# Designing a minibinder against PyrR: a review of the interface

The target is PyrR, a bacterial bifunctional protein that regulates pyrimidine genes and also has uracil phosphoribosyltransferase activity. The sequence used may be one domain of it. The binder is a 65-residue helical minibinder. Both the structures and the outcomes below are computed, and none of these effects has been checked at the bench.

Target sequence: MKSRIILNSKHLQLTLNRICYELIENHNDFSESAIIGLQPRGIYLAKRIHKILTQITGNKNIMTGNLDVTFFRDDFRRQENPLVPQATQMDFLIEDKKVILIDDVLYTGRTIRAGLDALMHFGRPKKAELLVLIDRRFSRQLPIQPDYTGKTVDSVASERVKVEWRETDEKDQVILYTSEKE

Starting design: SIYGAVLRVRNLPQLIERSKIIIRIIKSPEKRDGAKHLLQEALAAKTERQFRATKRVLEDLMKGE

The starting design placed two of its helices, 3 and 4, against a helical stretch of the target running from K10 to N26, with the target's loop around D147 and Y148 at one edge. Helix 3 of the binder supplied E30, D33, H37, L38 and E41, which met the target's K10, H11, L14, T15 and R18. Helix 4 supplied R49, R52, A53, R56, V57 and D60, which covered the target's L14, N17, R18, Y21, E22 and E25. The site therefore mixes charge of both signs with a small greasy patch around L14 and Y21.

Each variant was built on the current lead, meaning the best design so far, and replaced it only if it ranked better.

## The charged contacts of helices 3 and 4

The first variant carried E41A and R52E. In the starting design, E41 on helix 3 hydrogen-bonded to the target's T15, lay against it, and formed a salt bridge with the target's R18. R52 on helix 4 paired with the target's E25. The variant ranked far worse, and the starting design remained the current lead. Neither new residue held a steady contact, and the binder's D33 lost its packing against H11. The likely reason is charge: two salt bridges disappeared, and R52E set a negative side chain near an acidic part of the target.

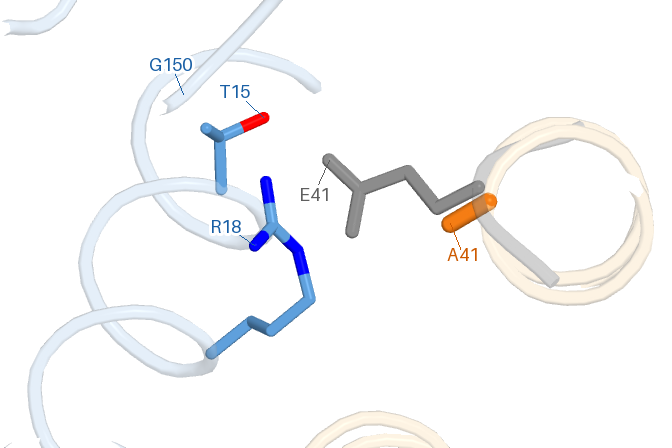
Close-up of E41A with the target's T15, R18 and G150; the old side chain is gray, the new one orange and the target's residues blue. Here and below, any dashes link polar atoms that lie close in one sampled model; the discussion ignores those that don't recur across predictions.

The next variant kept E41A but joined it to R49K. R49, on helix 4, packed against the target's E22, E25 and Y148, formed a salt bridge with E22, and hydrogen-bonded to the backbone of D147. This pair was also predicted to bind far worse, so nothing was carried forward. K49 still lay against E22 and E25, but the salt bridge and the contacts with D147 and Y148 were gone. Lysine keeps the positive charge but has fewer hydrogen-bonding groups than arginine, which may be why it could not replace all of R49's contacts. E41A may have contributed too.

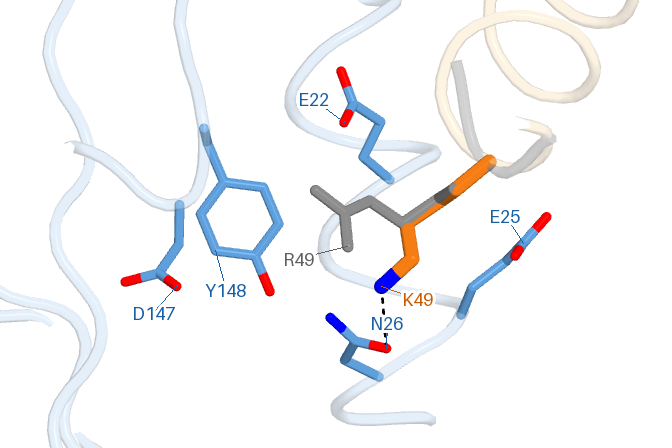
Close-up of R49K with the target's E22, E25, N26, D147 and Y148.

## Between the greasy patch and the acidic edge

E41N and V57L came next. E41 had its contacts with T15 and R18, while V57 on helix 4 packed against the target's L14, N17, R18 and Y21. The modelled interface deteriorated badly, and the current lead stood. The model gave no placement reliable enough to read new contacts from. Asparagine has no charge to offer R18, and leucine is bulkier than valine, so either edit could have done harm; the pair cannot be separated.

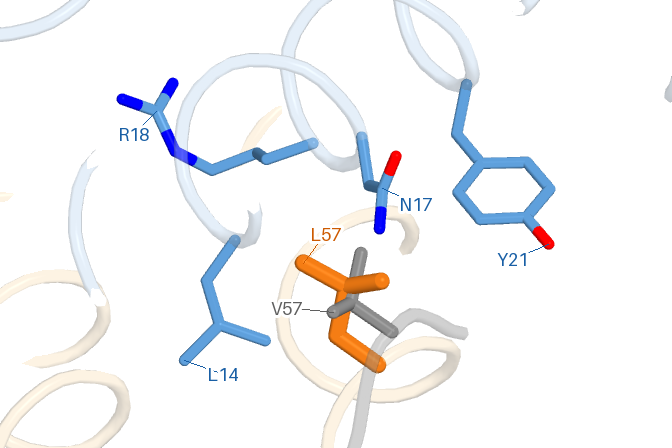
Close-up of V57L with the target's L14, N17, R18 and Y21.

The following variant combined D33N on helix 3 with R49Y on helix 4. D33 hydrogen-bonded to the target's H11 and packed against it; R49 had its full set of contacts with E22, E25, D147 and Y148. It ranked far worse than the current lead, which was kept. N33 preserved the hydrogen bond to H11 but not the packing, and Y49 touched only E25. Tyrosine has no positive charge for the acidic residues there, which probably mattered.

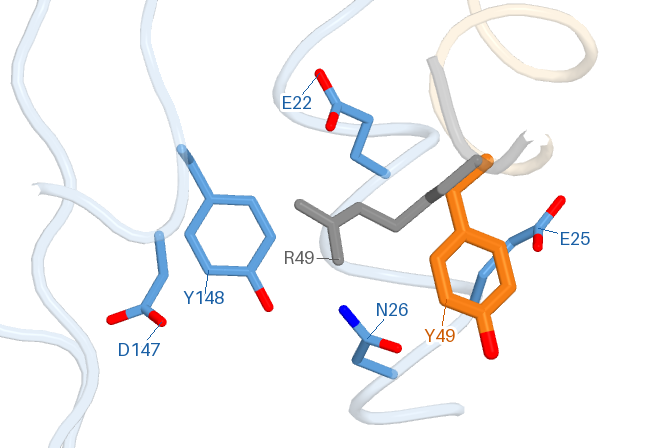
Close-up of R49Y with the target's E22, E25, N26, D147 and Y148.

H37T was then tried together with R49K. H37, on helix 3, hydrogen-bonded to the backbone of the target's H11 and to T15, and packed against H11 and L14. R49 was again the arginine at the acidic edge. The modelled interaction became far weaker, and neither edit was kept. No dependable pose emerged, so the new contacts are unknown. Threonine is smaller than histidine and may not span the same contacts, but R49K was present as well.

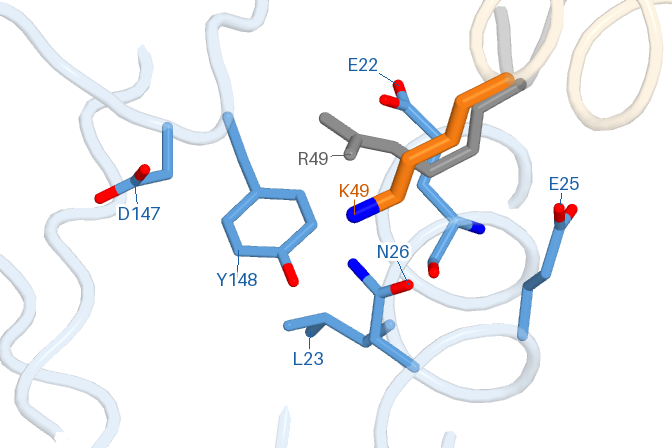
Close-up of R49K with the target's E22, L23, E25, N26, D147 and Y148, the variant laid onto the earlier design's pose.

## Around the target's L14 and R18

L7K and L38I formed the next variant. L7 sits on helix 1 and had no steady contact with the target; L38, on helix 3, packed against the target's L14. This variant ranked better, and both edits were carried into a new current lead. The contacts do not explain the gain: K7 still touched nothing steadily, and I38 no longer held L14. An effect within the binder itself is possible, but the model's contacts do not show one.

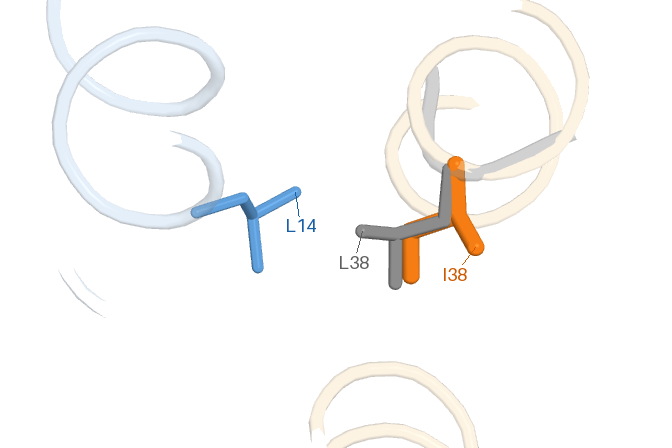
Close-up of L38I with the target's L14.

On this lead, E41D was paired with R49Y. E41 now packed against R18 as well as T15, and kept its hydrogen bond to T15 and its salt bridge with R18. R49 still bridged E22 and reached D147 and Y148. The variant was predicted to bind far worse, and the lead was unchanged. D41 kept the salt bridge and packing with R18 but let go of T15, while Y49 again touched only E25. The loss of positive charge at position 49 is a plausible cause, though the shorter acid at 41 changed at the same time.

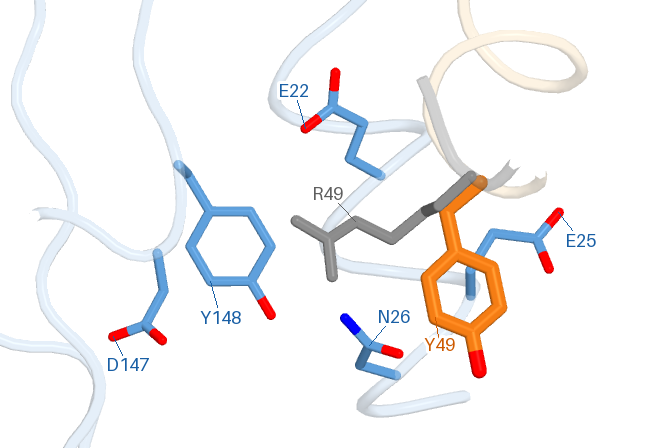
Close-up of R49Y with the target's E22, E25, N26, D147 and Y148.

D33L and E41R followed, both on helix 3. D33 held the target's H11 by a hydrogen bond and packing; E41 held T15 and R18. The variant ranked far worse, leaving the lead in place. Its pose was too uncertain to assign contacts. Charge offers a simple explanation: E41R would bring a positive side chain toward the target's positive R18, and D33L removes a polar partner for H11.

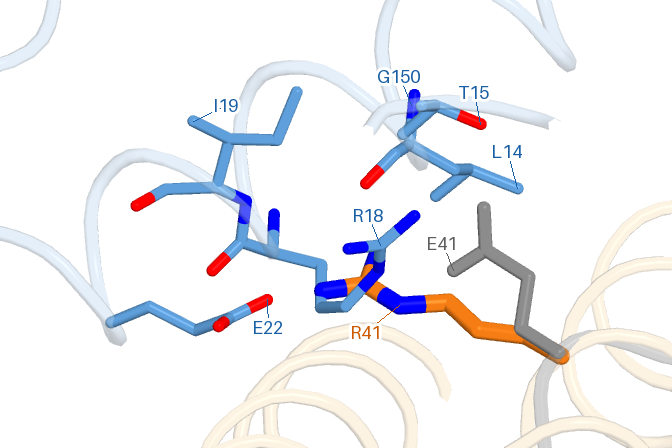
Close-up of E41R with the target's L14, T15, R18, I19, E22 and G150, the variant laid onto the earlier design's pose.

## The packing face of helix 4, with H37 alongside

The next variant carried Q50Y and V57N, both on helix 4. Q50 had only a marginal contact with the target's E22, whereas V57 packed against L14, N17, R18 and Y21. The modelled interface deteriorated sharply, and the lead was retained. The binder also settled in a different pose, with Y50 against N17, R18 and Y21, and N57 against L14 alone. Replacing a greasy valine with polar asparagine probably weakened the packing, while the new tyrosine may have helped to shift the binder.

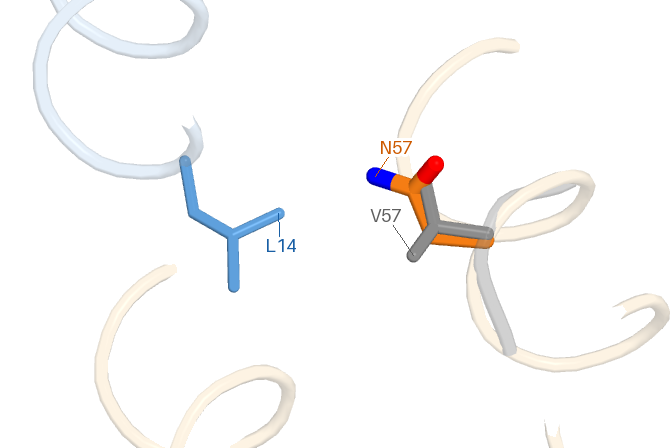
Close-up of V57N with the target's L14, the old binder laid onto the new pose.

H37K was then combined with A53F. H37 reached H11, L14 and T15 from helix 3. A53, a small residue on helix 4, packed against the target's R18, Y21 and E22. The pair ranked far worse, and the lead did not change. No reliable arrangement was available to show where the new side chains went. Phenylalanine is much larger than alanine and may not fit where A53 sat, while lysine adds positive charge near K10 and H11; the two effects cannot be told apart.

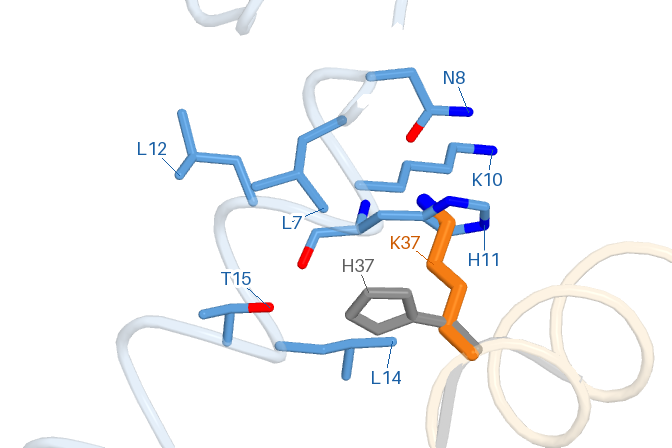
Close-up of H37K with the target's L7, N8, K10, H11, L12, L14 and T15, the variant laid onto the earlier design's pose.

## Helix 3 opposite R18, and the ends of helix 4

S19T and E41D came next. S19 lies on helix 2 and had no steady contact with the target; E41 had its salt bridge and packing with R18, plus its contacts with T15. The variant was predicted to bind better, so both edits entered the current lead. T19 still made no steady contact. D41 kept its salt bridge and packing with R18 but lost T15, which suggests that the negative charge near R18 mattered more than the reach to T15. The improvement itself is not explained by the contacts, and S19T may share in it.

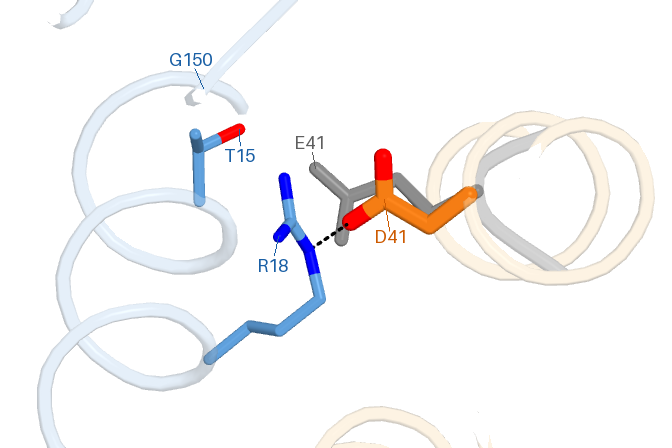
Close-up of E41D with the target's T15, R18 and G150.

On the new lead, D41N was joined to R49D. D41 paired with the target's R18, and R49 with E22, alongside its contacts with E25, D147 and Y148. The modelled interaction became far weaker, and the lead was kept. The predicted pose was too unsure to give contacts. The charges argue against both edits: N41 has none for R18, and D49 would place a negative group beside the acidic E22 and E25.

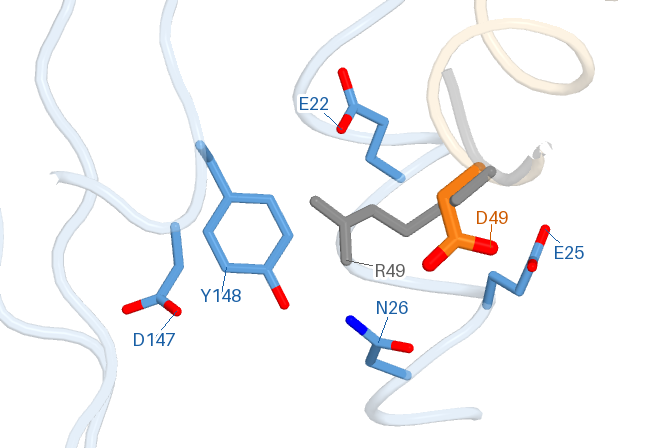
Close-up of R49D with the target's E22, E25, N26, D147 and Y148, the variant laid onto the earlier design's pose.

V57F and D60G, both on helix 4, were tried next. V57 covered L14, N17, R18 and Y21; D60 hydrogen-bonded to the target's Y21 and packed against it. The variant ranked far worse, so neither edit went forward. The model could not settle on a binding arrangement. Phenylalanine may be too bulky for valine's place, and glycine has no side chain with which to hold Y21.

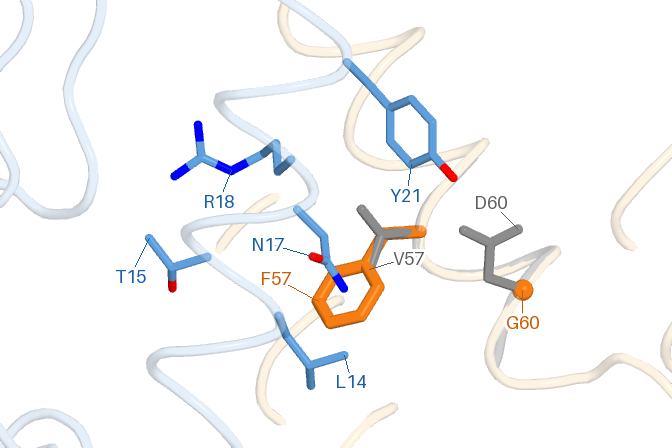
Close-up of V57F and D60G with the target's L14, T15, N17, R18 and Y21, the variant laid onto the earlier design's pose.

## R18, Y21 and H11 revisited

D41F and A53G made up the next variant. D41 held R18 by charge and packing, and A53 packed against R18, Y21 and E22. The modelled interface was essentially unchanged in rank, so the lead stayed. F41 packed against L14, T15 and R18, while G53 had only slight contact with its old neighbors, and H37 lost its hydrogen bonds to H11 and T15. The new greasy packing may have offset those losses.

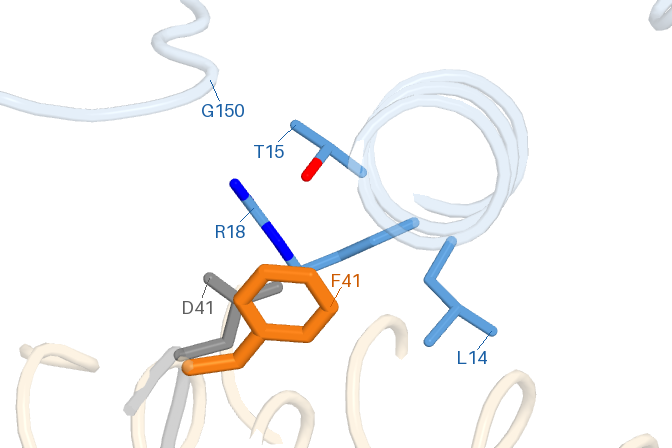
Close-up of D41F with the target's L14, T15, R18 and G150.

D33N returned, this time with R56V. D33 had its hydrogen bond and packing with H11; R56, on helix 4, packed against Y21. The pair was predicted to bind far worse and was not adopted. N33 kept the hydrogen bond but not the packing, and V56 still lay against Y21. These modest contact changes do not account for so large a drop; the loss of charge at both positions is one possibility.

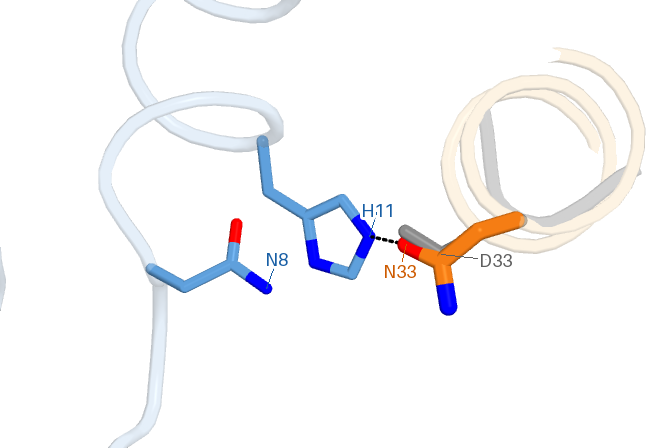
Close-up of D33N with the target's N8 and H11.

The next variant carried D41K and D60F. D41 faced R18, and D60 held Y21 by a hydrogen bond and packing. It ranked far worse, and the lead was untouched. No trustworthy pose was found. A lysine at 41 would bring like charge toward R18, a likely penalty, although D60F also removed a polar partner for Y21.

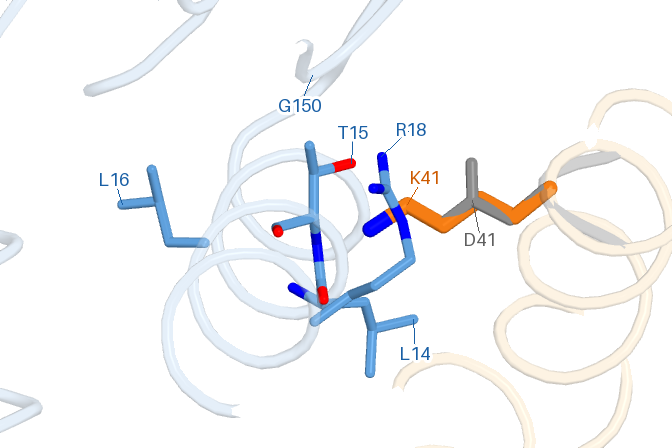
Close-up of D41K with the target's L14, T15, L16, R18 and G150, the variant laid onto the earlier design's pose.

Finally, D41E was paired with A53W. D41 had its salt bridge with R18, and A53 its close packing against R18, Y21 and E22. The modelled interface deteriorated greatly, and the lead held. Contacts again could not be read with confidence. Since glutamate had occupied position 41 in earlier leads, the bulky tryptophan is the likelier problem, though it was not tested alone.

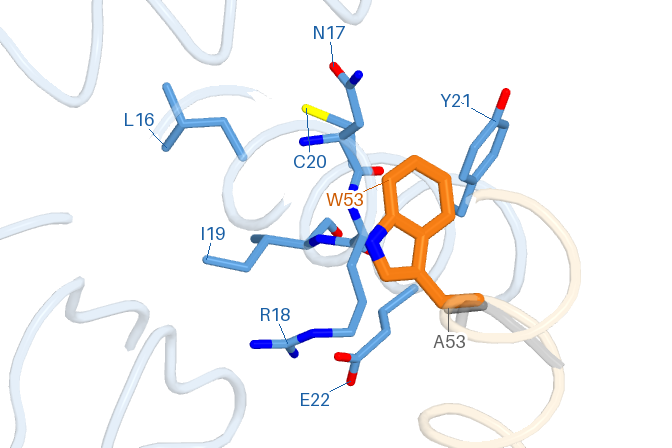
Close-up of A53W with the target's L16, N17, R18, I19, C20, Y21 and E22, the variant laid onto the earlier design's pose.

## The design that emerged

The best design overall was the lead carrying L7K, S19T, L38I and E41D, predicted to bind far better than the starting design. Its modelled interface was confident. One blemish remained: the binder's K46 lay close to the target's R137, which has the same charge.

Final design: SIYGAVKRVRNLPQLIERTKIIIRIIKSPEKRDGAKHILQDALAAKTERQFRATKRVLEDLMKGE

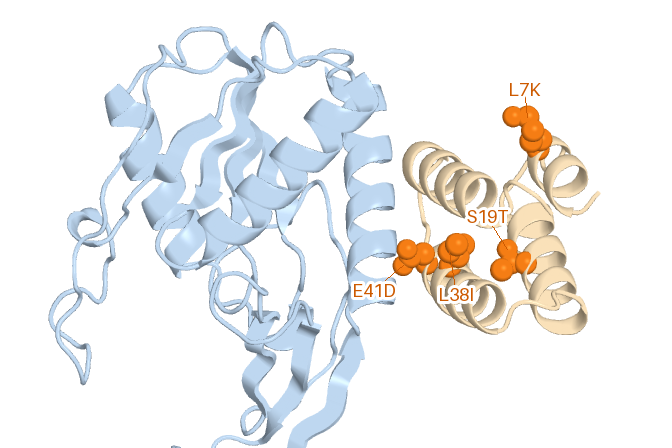
The whole final complex, with the target pale blue, the binder pale orange and the side chains that differ from the start as orange spheres.

## What this target wants from a binder

The predictions favor an arginine at position 49, facing the target's E22 and E25 and reaching D147 and Y148. Lysine, tyrosine and aspartate there all ranked far worse, though always alongside another edit. At position 57 they favor valine against L14, N17, R18 and Y21; leucine, phenylalanine and asparagine all came in poor variants. Position 53 seems to want a small residue, since phenylalanine and tryptophan appeared in far worse variants while glycine appeared in one that held level.

Opposite R18, position 41 suits a short acid. Positive residues there are best avoided, but the charge is not clearly essential, because phenylalanine held level alongside A53G. Aspartate at 33, near H11, and at 60, near Y21, also look worth keeping, as does histidine at 37, with the caution that its hydrogen bonds were lost in the variant that held level. R52 and R56 were each changed only once, in company, so the case for them is weaker. The gains came with edits at positions 7, 19, 38 and 41, three of which have no steady contact in the final model, so residues away from the interface deserve attention too.